The surface this binder covered was a patchwork of short helical stretches, strands and loops, with acidic side chains scattered among aromatic and aliphatic ones. It belonged to a halobacterial output domain-containing protein from Arthrobacter, and the sequence used may be just one domain of it. The binder was an 82-residue minibinder. Every structure and binding effect described here was predicted by computer, and none was measured.

The target sequence: MSGITEVFVATHDAAVQRAAALDKALEAIGEGGTQVEIPDAPHTRINGITDWEIERLGQLAGQAVHSVGEDELAIADVASETLYVAPESMVRALADLLAETSDDGAPVLPDVAAAWASEEDMPLSGDAAVESVKRIGELAADAAEDGRQQLYVWSGTESV

The starting binder: SNIYLEKLYESLKKFLKDNPLEVNLGKSPDGLIDSVKEELRKARSPESRFVRDLITAAINEGDEEKNKKLVAEVIKKAFKEQ

Computed backbone of the complex, before any changes:
């Protein structure tokens, strides 16, 4: 099953609206249909993964920065099977990863990206995995700057 | 009312129809929940993800200890009906 996943920053109401638009856009592509307007938000899109892989990244980040707290994505809206939200501790761990260093002073983020890329069936490796983790960490940092914003994960599945 | 429990029962029942799981239903509520969540993680599909997260949401909707017992009862019911 092919996945398309977005990680993005929004307020709750904006995230629900954006996820509904993303759902419609995915459905329209499958039917050759009308272009759907997607509300703007800071985001990154990764093909070939799902919210399972994003949750795993958040858990690896938490382990690397010695985070305490919730390490699972949560349903953002019971009416949506595609939209999840990262708990505050996961957001903080992902953001902290950008500057985290080992005892030797070496950056930890490349090691986390490598561990993530080594997970079963991961389509990302090497520099692409590092860049994706950096981008997700940057989005997490953005979400942490405003108490009304959170880090959301939208995951869609192509039917083709 | 716990909206997640109602959705959990229907979603888990639908999932099990096509994806049988092997868990020990005689475990404590915590043990059963942990076992089911782990099997859903191993299944690693969008459907298993949604079911796993409904379990978490149902537990967190108020009194966790009370809700764990209710979730365990819903799980047992769904397994017995497959």
């Amino acid at each position: 099953m092919s996945g398309i996943t977005e990680v993005f920053v929004a307020t709750h109401d904006a995230a629900v609206q954006r996820a509904a638009a993303l759902d419609k856009a995915l459905e329209a592509i499958g039917e050759g249909g009308t272009q759907v307007e997607i509300p703007d938000a800071p985001h990154t899109r990764i093909n070939g993964i799902t919210d399972w892989e994003i949750e795993r990244l958040g858990q690896l980040a938490g382990q690397a920065v010695h985070s305490v707290g919730e390490d699972e994505l949560a349903i953002a809206d019971v009416a949506s099977e595609t939209l999840y939200v990262a708990p505050e501790s996961m957001v903080r761990a992902l953001a902290d990863l950008l500057a985290e260093t080992s005892d030797d002073g070496a950056p930890v983020l490349p090691d986390v990206a490598a561990a993530w890329a080594s997970e079963e069936d991961m389509p990302l490796s090497g520099d692409a995995a590092v860049e994706s983790v950096k981008r997700i960490g940057e989005l997490a940092a953005d979400a942490a700057e405003d108490g009304r914003q959170q880090l959301y994960v939208w995951s869609g599945t192509e039917s083709v | 009312s716990n909206i997640y429990l109602e959705k959990l029962y229907e979603s888990l029942k639908k999932f099990l129809k096509d994806n049988p799981l092997e868990v020990n239903l005689g475990k404590s509520p915590d043990g059963l929940i942990d076992s089911v969540k782990e099997e859903l993680r191993k299944a690693r599909s969008p459907e298993s993800r949604f079911v796993r997260d409904l379990i978490t949401a149902a537990i967190n909707e108020g009194d966790e200890e009370k809700n764990k017992k209710l979730v365990a009862e819903v799980i047992k019911k769904a397994f017995k009906e497959q």

Each variant was built on the template, meaning the best design up to that point, and compared with it.

The first variant carried R52→Y, in the binder's third helix, and computationally it bound better than the starting design. The start had no reliable placement on the target, so there were no old contacts to compare. The new tyrosine lay against the target's W52, and the meeting of aromatic rings plausibly gave the binder somewhere to settle. This variant became the template.

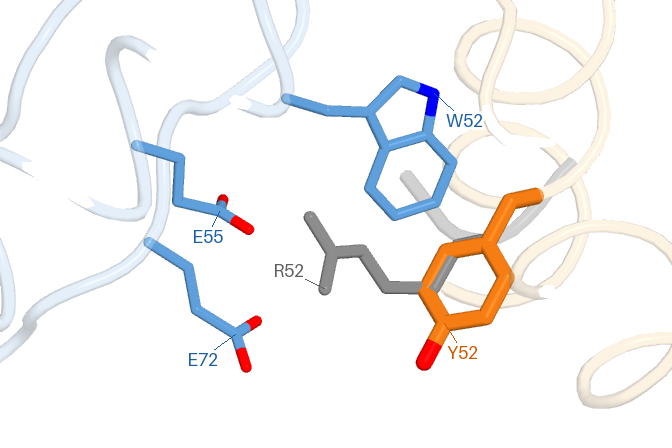
R52→Y near target W52, E55 and E72, with the old side chain in gray, the new one in orange and target residues in blue. These views use one predicted model apiece and draw its polar contacts as dashes; the text follows the consensus of the predictions, so the two can differ.

For F50→Y, in the same helix, predicted binding was about unchanged. The phenylalanine had rested on target I75 and E81 while its backbone hydrogen-bonded to target Y84. Tyrosine kept all of that and added a hydrogen bond to the backbone of target V78. The new bond may only have repaid the cost of taking a hydroxyl out of water. The template stayed as it was.

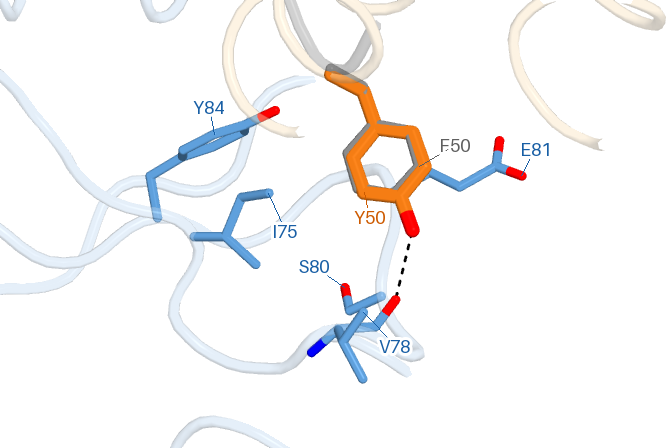
F50→Y among target I75, V78, E81 and Y84.

Grafting R44→V, S48→W, R49→D and D53→W onto the template greatly loosened its modelled grip. Binder R44, in the loop before the third helix, had touched target W52 and paired with target E53. Binder R49 had formed a salt bridge with target E55, while S48 had grazed target W52 and D53 had sat against target I75 and Y84. The variant had no dependable placement and was dropped. Trading positive charge for negative charge and bulk probably suited this acidic patch poorly, though no single change could be blamed.

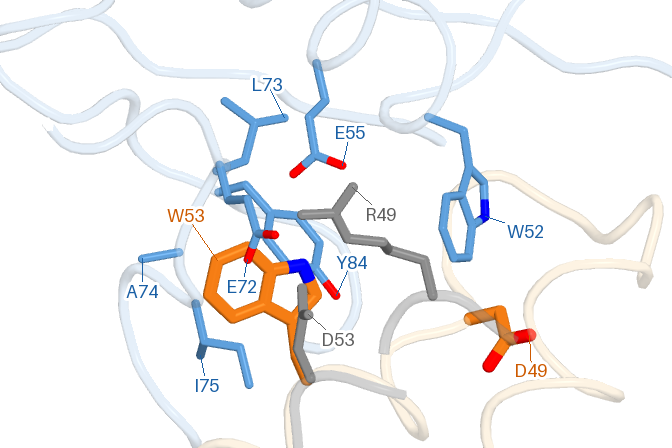
D53→W and R49→D, overlaid on the template's pose, near target W52, E55, I75 and Y84.

The binder carrying T56→K, further along the third helix, was predicted to bind comparably to the template. The threonine had made no lasting contact, whereas the longer lysine reached target E72 and formed a salt bridge. Exposed charge pairs compete with water and often add little, which could explain the result. The change was not kept.

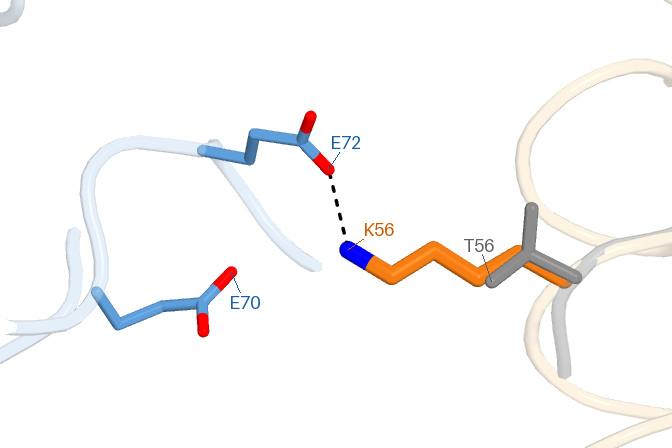
T56→K beside target E70 and E72.

With S11→D, in the first helix, predicted binding deteriorated. The serine had only brushed target E81, yet with aspartate there the binder no longer found a well-defined position. Repulsion between the neighbouring carboxylates was a likely cause, and the template kept its serine.

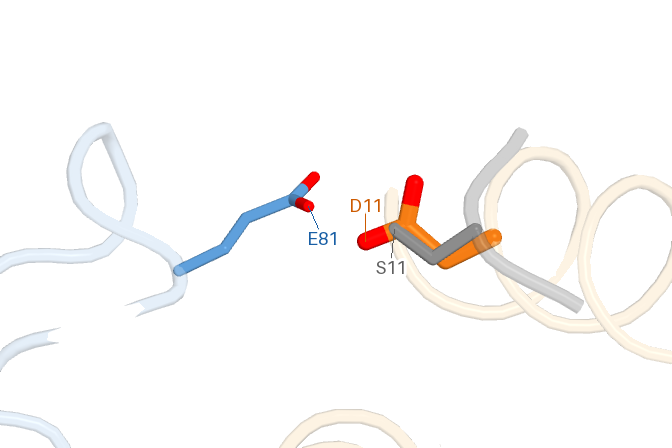
S11→D next to target E81.

Introducing I3→V, in the loop at the binder's N-terminus, left the computed grip about the same. Isoleucine and valine both just skimmed target V78, so the lost carbon apparently had little to do. The template was retained.

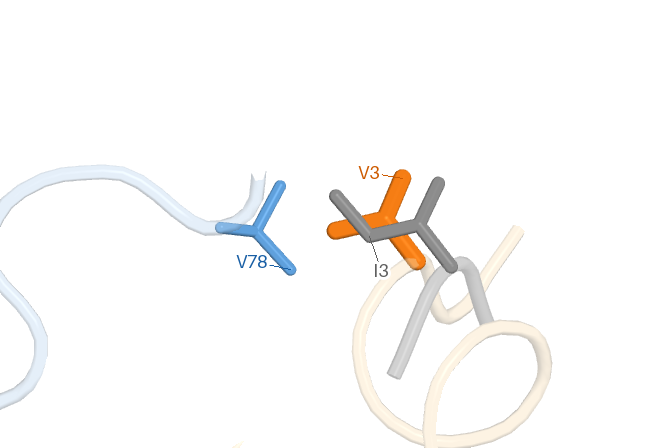
I3→V beside target V78.

Computationally, the variant combining L40→F, R41→T, P46→F and D53→P bound far worse than the template. In the second helix, binder L40 had grazed target W52 and R41 had leaned on it. At the start of the third, P46 had met target T50 and S155, with D53 further along against target I75 and Y84. No trustworthy complex emerged, and the set was discarded. A proline in mid-helix could have distorted the binding face, but its effect was not separated from the others.

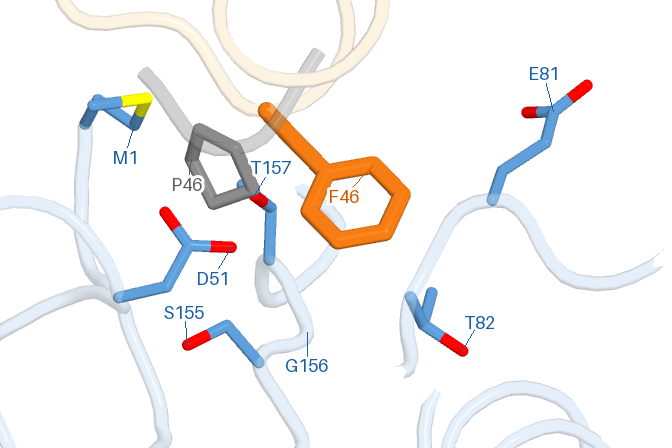
P46→F, overlaid on the template's pose, near target D51, S155 and T157.

For L54→W, in the third helix, predicted binding fell sharply. Leucine had nestled against target I75, and with tryptophan the model could not place the binder with any certainty. Both residues are hydrophobic, so size or shape was the likelier problem: the broad indole may not have fitted between helix and target. Leucine stayed.

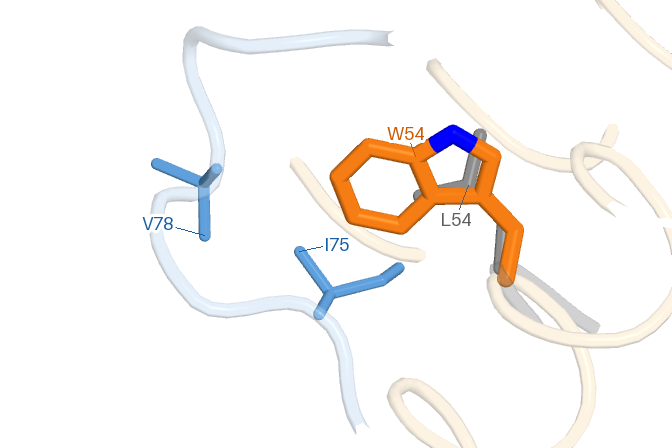
L54→W near target I75 and V78.

Putting R49→P into the template weakened its modelled hold severely. The arginine had lain against target D51, W52 and Y84, formed a salt bridge with E55 and hydrogen-bonded to the backbone of L73. Proline offered neither the reach nor the charge, and may also have strained the helix. The variant lacked a settled position and was set aside.

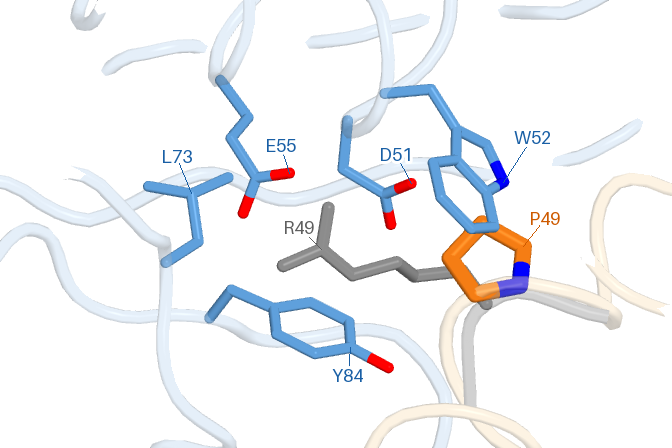
R49→P, overlaid on the template's pose, among target D51, W52, E55, L73 and Y84.

The binder carrying R49→M was also predicted to bind far worse, again without a reliable placement. Methionine is long, flexible and comfortable in a helix, so it could in principle have covered target W52 and Y84 as arginine had. It could not pair with target E55 or donate a side-chain hydrogen bond, which suggested that this site needed a positive tip as well as length. The template kept its arginine.

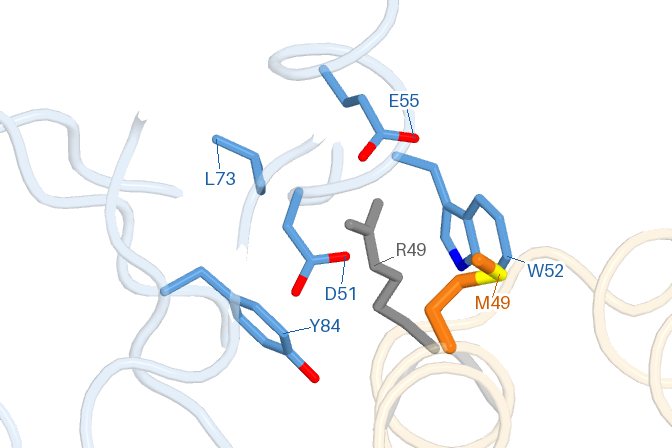
R49→M, overlaid on the template's pose, among target D51, W52, E55, L73 and Y84.

With Y4→N, in the first helix, computed binding worsened. The tyrosine ring had covered target V78, which the small, polar asparagine hardly reached. Binder K7 lost its contact with that valine too, and binder D53 went from resting on target Y84 to hydrogen-bonding with it. Poorer burial of the valine seemed the simplest explanation, and the change was not adopted.

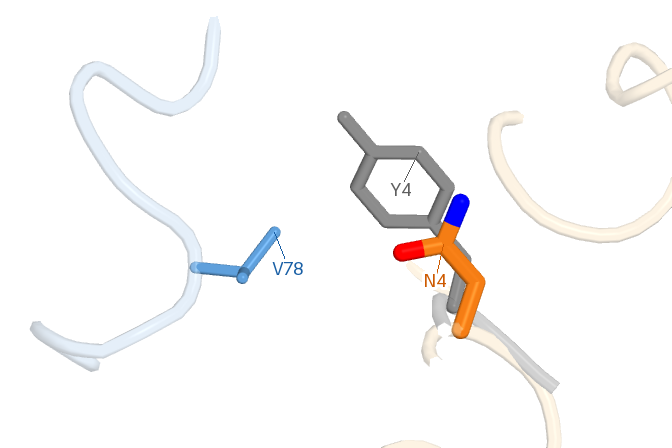
Y4→N beside target V78.

Grafting R44→K, F50→H, D53→Y and L54→F onto the template loosened its predicted grip. Binder K44 kept the salt bridge to target E53 but left W52. Binder H50 stayed with target E81, hydrogen-bonding to its backbone, but lost I75 and the backbone bond to Y84. Binder Y53 added target D51 and L73 to its neighbours, and F54 still met target I75.

The whole binder shifted, gaining contacts such as a salt bridge from its K37 to target E72 and losing others, including the backbone hydrogen bond from its S45 to target W52. The larger rings may have pushed it out of its seat, though no individual cause was isolated. The template remained in place.

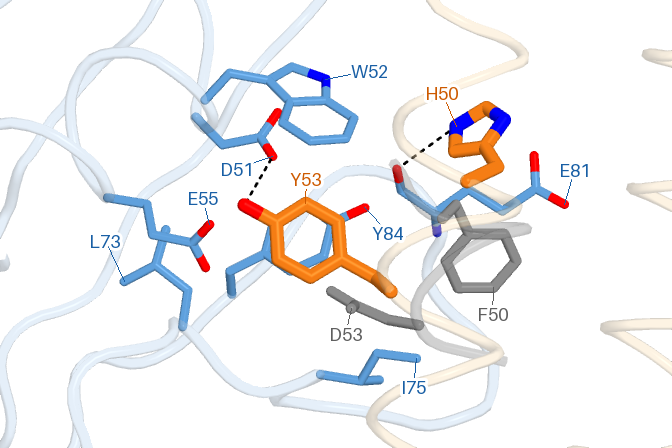
D53→Y and F50→H near target D51, L73, I75, E81 and Y84.

Computationally, the variant with R41→V, in the second helix, bound much as the template did. Valine leaned on target W52 just as arginine had, suggesting that this position supplied nonpolar contact and had little use for its charge. The change was not carried forward.

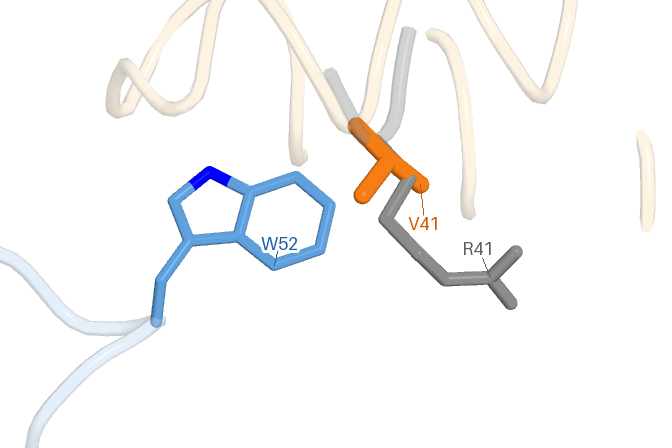
R41→V against target W52.

For Y4→Q, S45→G, P46→A and F50→D together, predicted binding deteriorated greatly. Binder Y4 had covered target V78, the backbone of S45 had bonded to target W52, P46 had met target T50 and S155, and F50 had rested on target I75 and E81. The variant could not be placed reliably and was abandoned. Lost rings, a floppier entry to the third helix and an acid facing target E81 were all possible contributors.

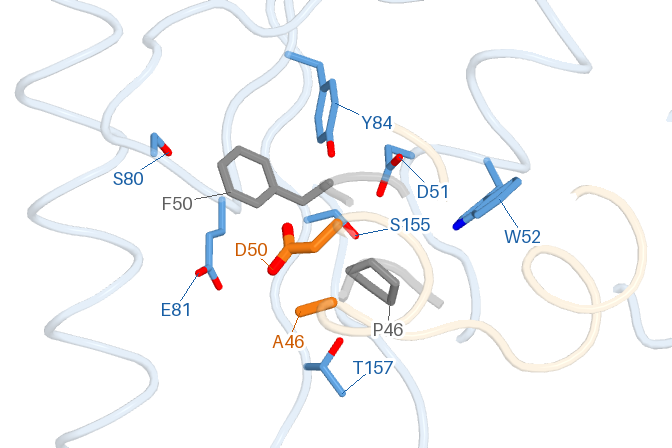
F50→D and P46→A near target D51, W52, E81, Y84 and S155.

Introducing D53→A, in the third helix, greatly tightened the modelled grip. Alanine touched the same target residues as aspartate had, I75 and Y84, but without pressing a carboxylate against their largely nonpolar surfaces. That relief, perhaps helped by alanine's preference for helices, probably explained the gain.

The neighbours adjusted too. Binder R49 gained a salt bridge to target D51 while giving up its bond to the L73 backbone, and binder Y52 now touched and hydrogen-bonded to target E72. Binder K14 lost a salt bridge with target E81, and P46 parted from target S155. This variant became the template.

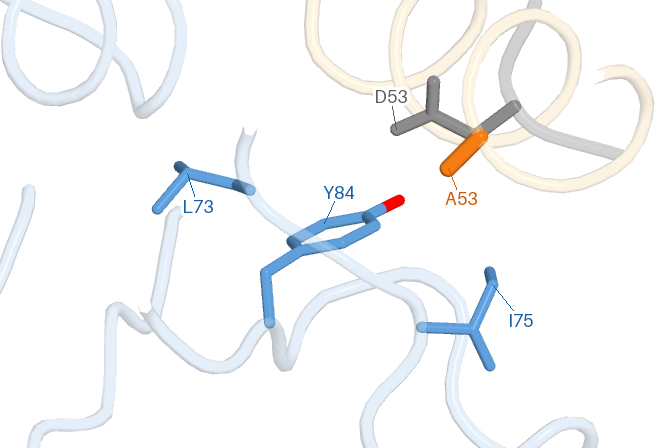
D53→A beside target L73, I75 and Y84.

The binder carrying K27→E, R49→K, F50→Y and T56→K was predicted to bind better than that template. Loop position 27 made no lasting target contact with either side chain. Binder K49 kept the salt bridge to target E55 and lost the one to D51, while lying against D51, W52, L73 and Y84. Binder Y50 again bonded to the backbone of target V78.

Where the threonine had only grazed target E72, binder K56 paired with both E70 and E72, and the unchanged binder R44 gained a salt bridge to target E120. F50→Y and T56→K had each made little difference alone on the earlier template, so the credit could not be assigned to any one change. All four were kept.

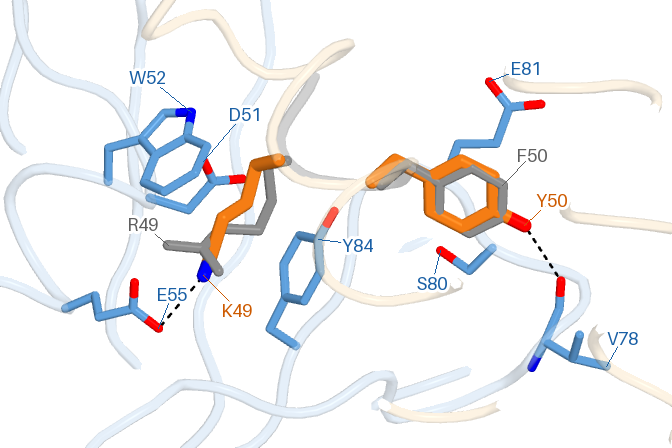
R49→K and F50→Y near target D51, W52, E55, V78, E81 and Y84.

That variant was the best overall, with a confidently modelled interface and far better predicted binding than the start. It combined K27→E, R49→K, F50→Y, R52→Y, D53→A and T56→K.

The final binder: SNIYLEKLYESLKKFLKDNPLEVNLGESPDGLIDSVKEELRKARSPESKYVYALIKAAINEGDEEKNKKLVAEVIKKAFKEQ

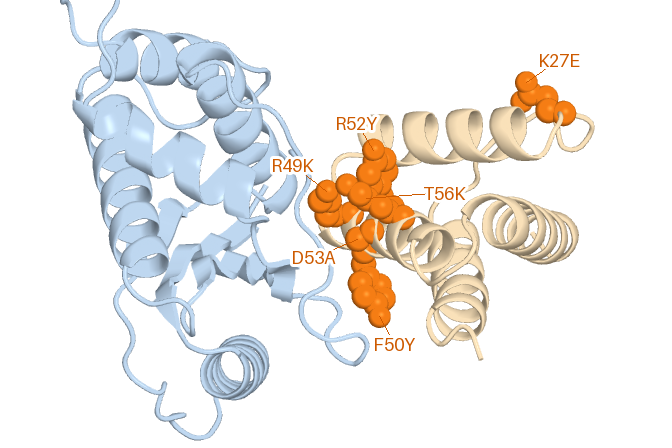
The whole final complex, with the target in pale blue, the binder in pale orange and the side chains that differ from the start as orange spheres.

Against this target, the predictions favor an interface carried by the binder's third helix. Position 49 suits a long, positive side chain, arginine or lysine, that can lie along target W52 and Y84 and pair with E55. Position 52 favors tyrosine against target W52, and position 50 accepts phenylalanine or tyrosine over target I75 and E81. Facing target I75, the models prefer a small, uncharged alanine at 53 and accommodate leucine at 54.

Around that core, they favor keeping tyrosine at binder position 4 over target V78. Positive residues at 44 and 56 complement the target's glutamates, although an added salt bridge alone brought no clear predicted gain, and positions 3 and 41 tolerate valine. The choices to avoid, by these predictions, are aspartate at 53 or at 11, methionine or proline at 49, tryptophan at 54 and a small polar residue such as asparagine at 4.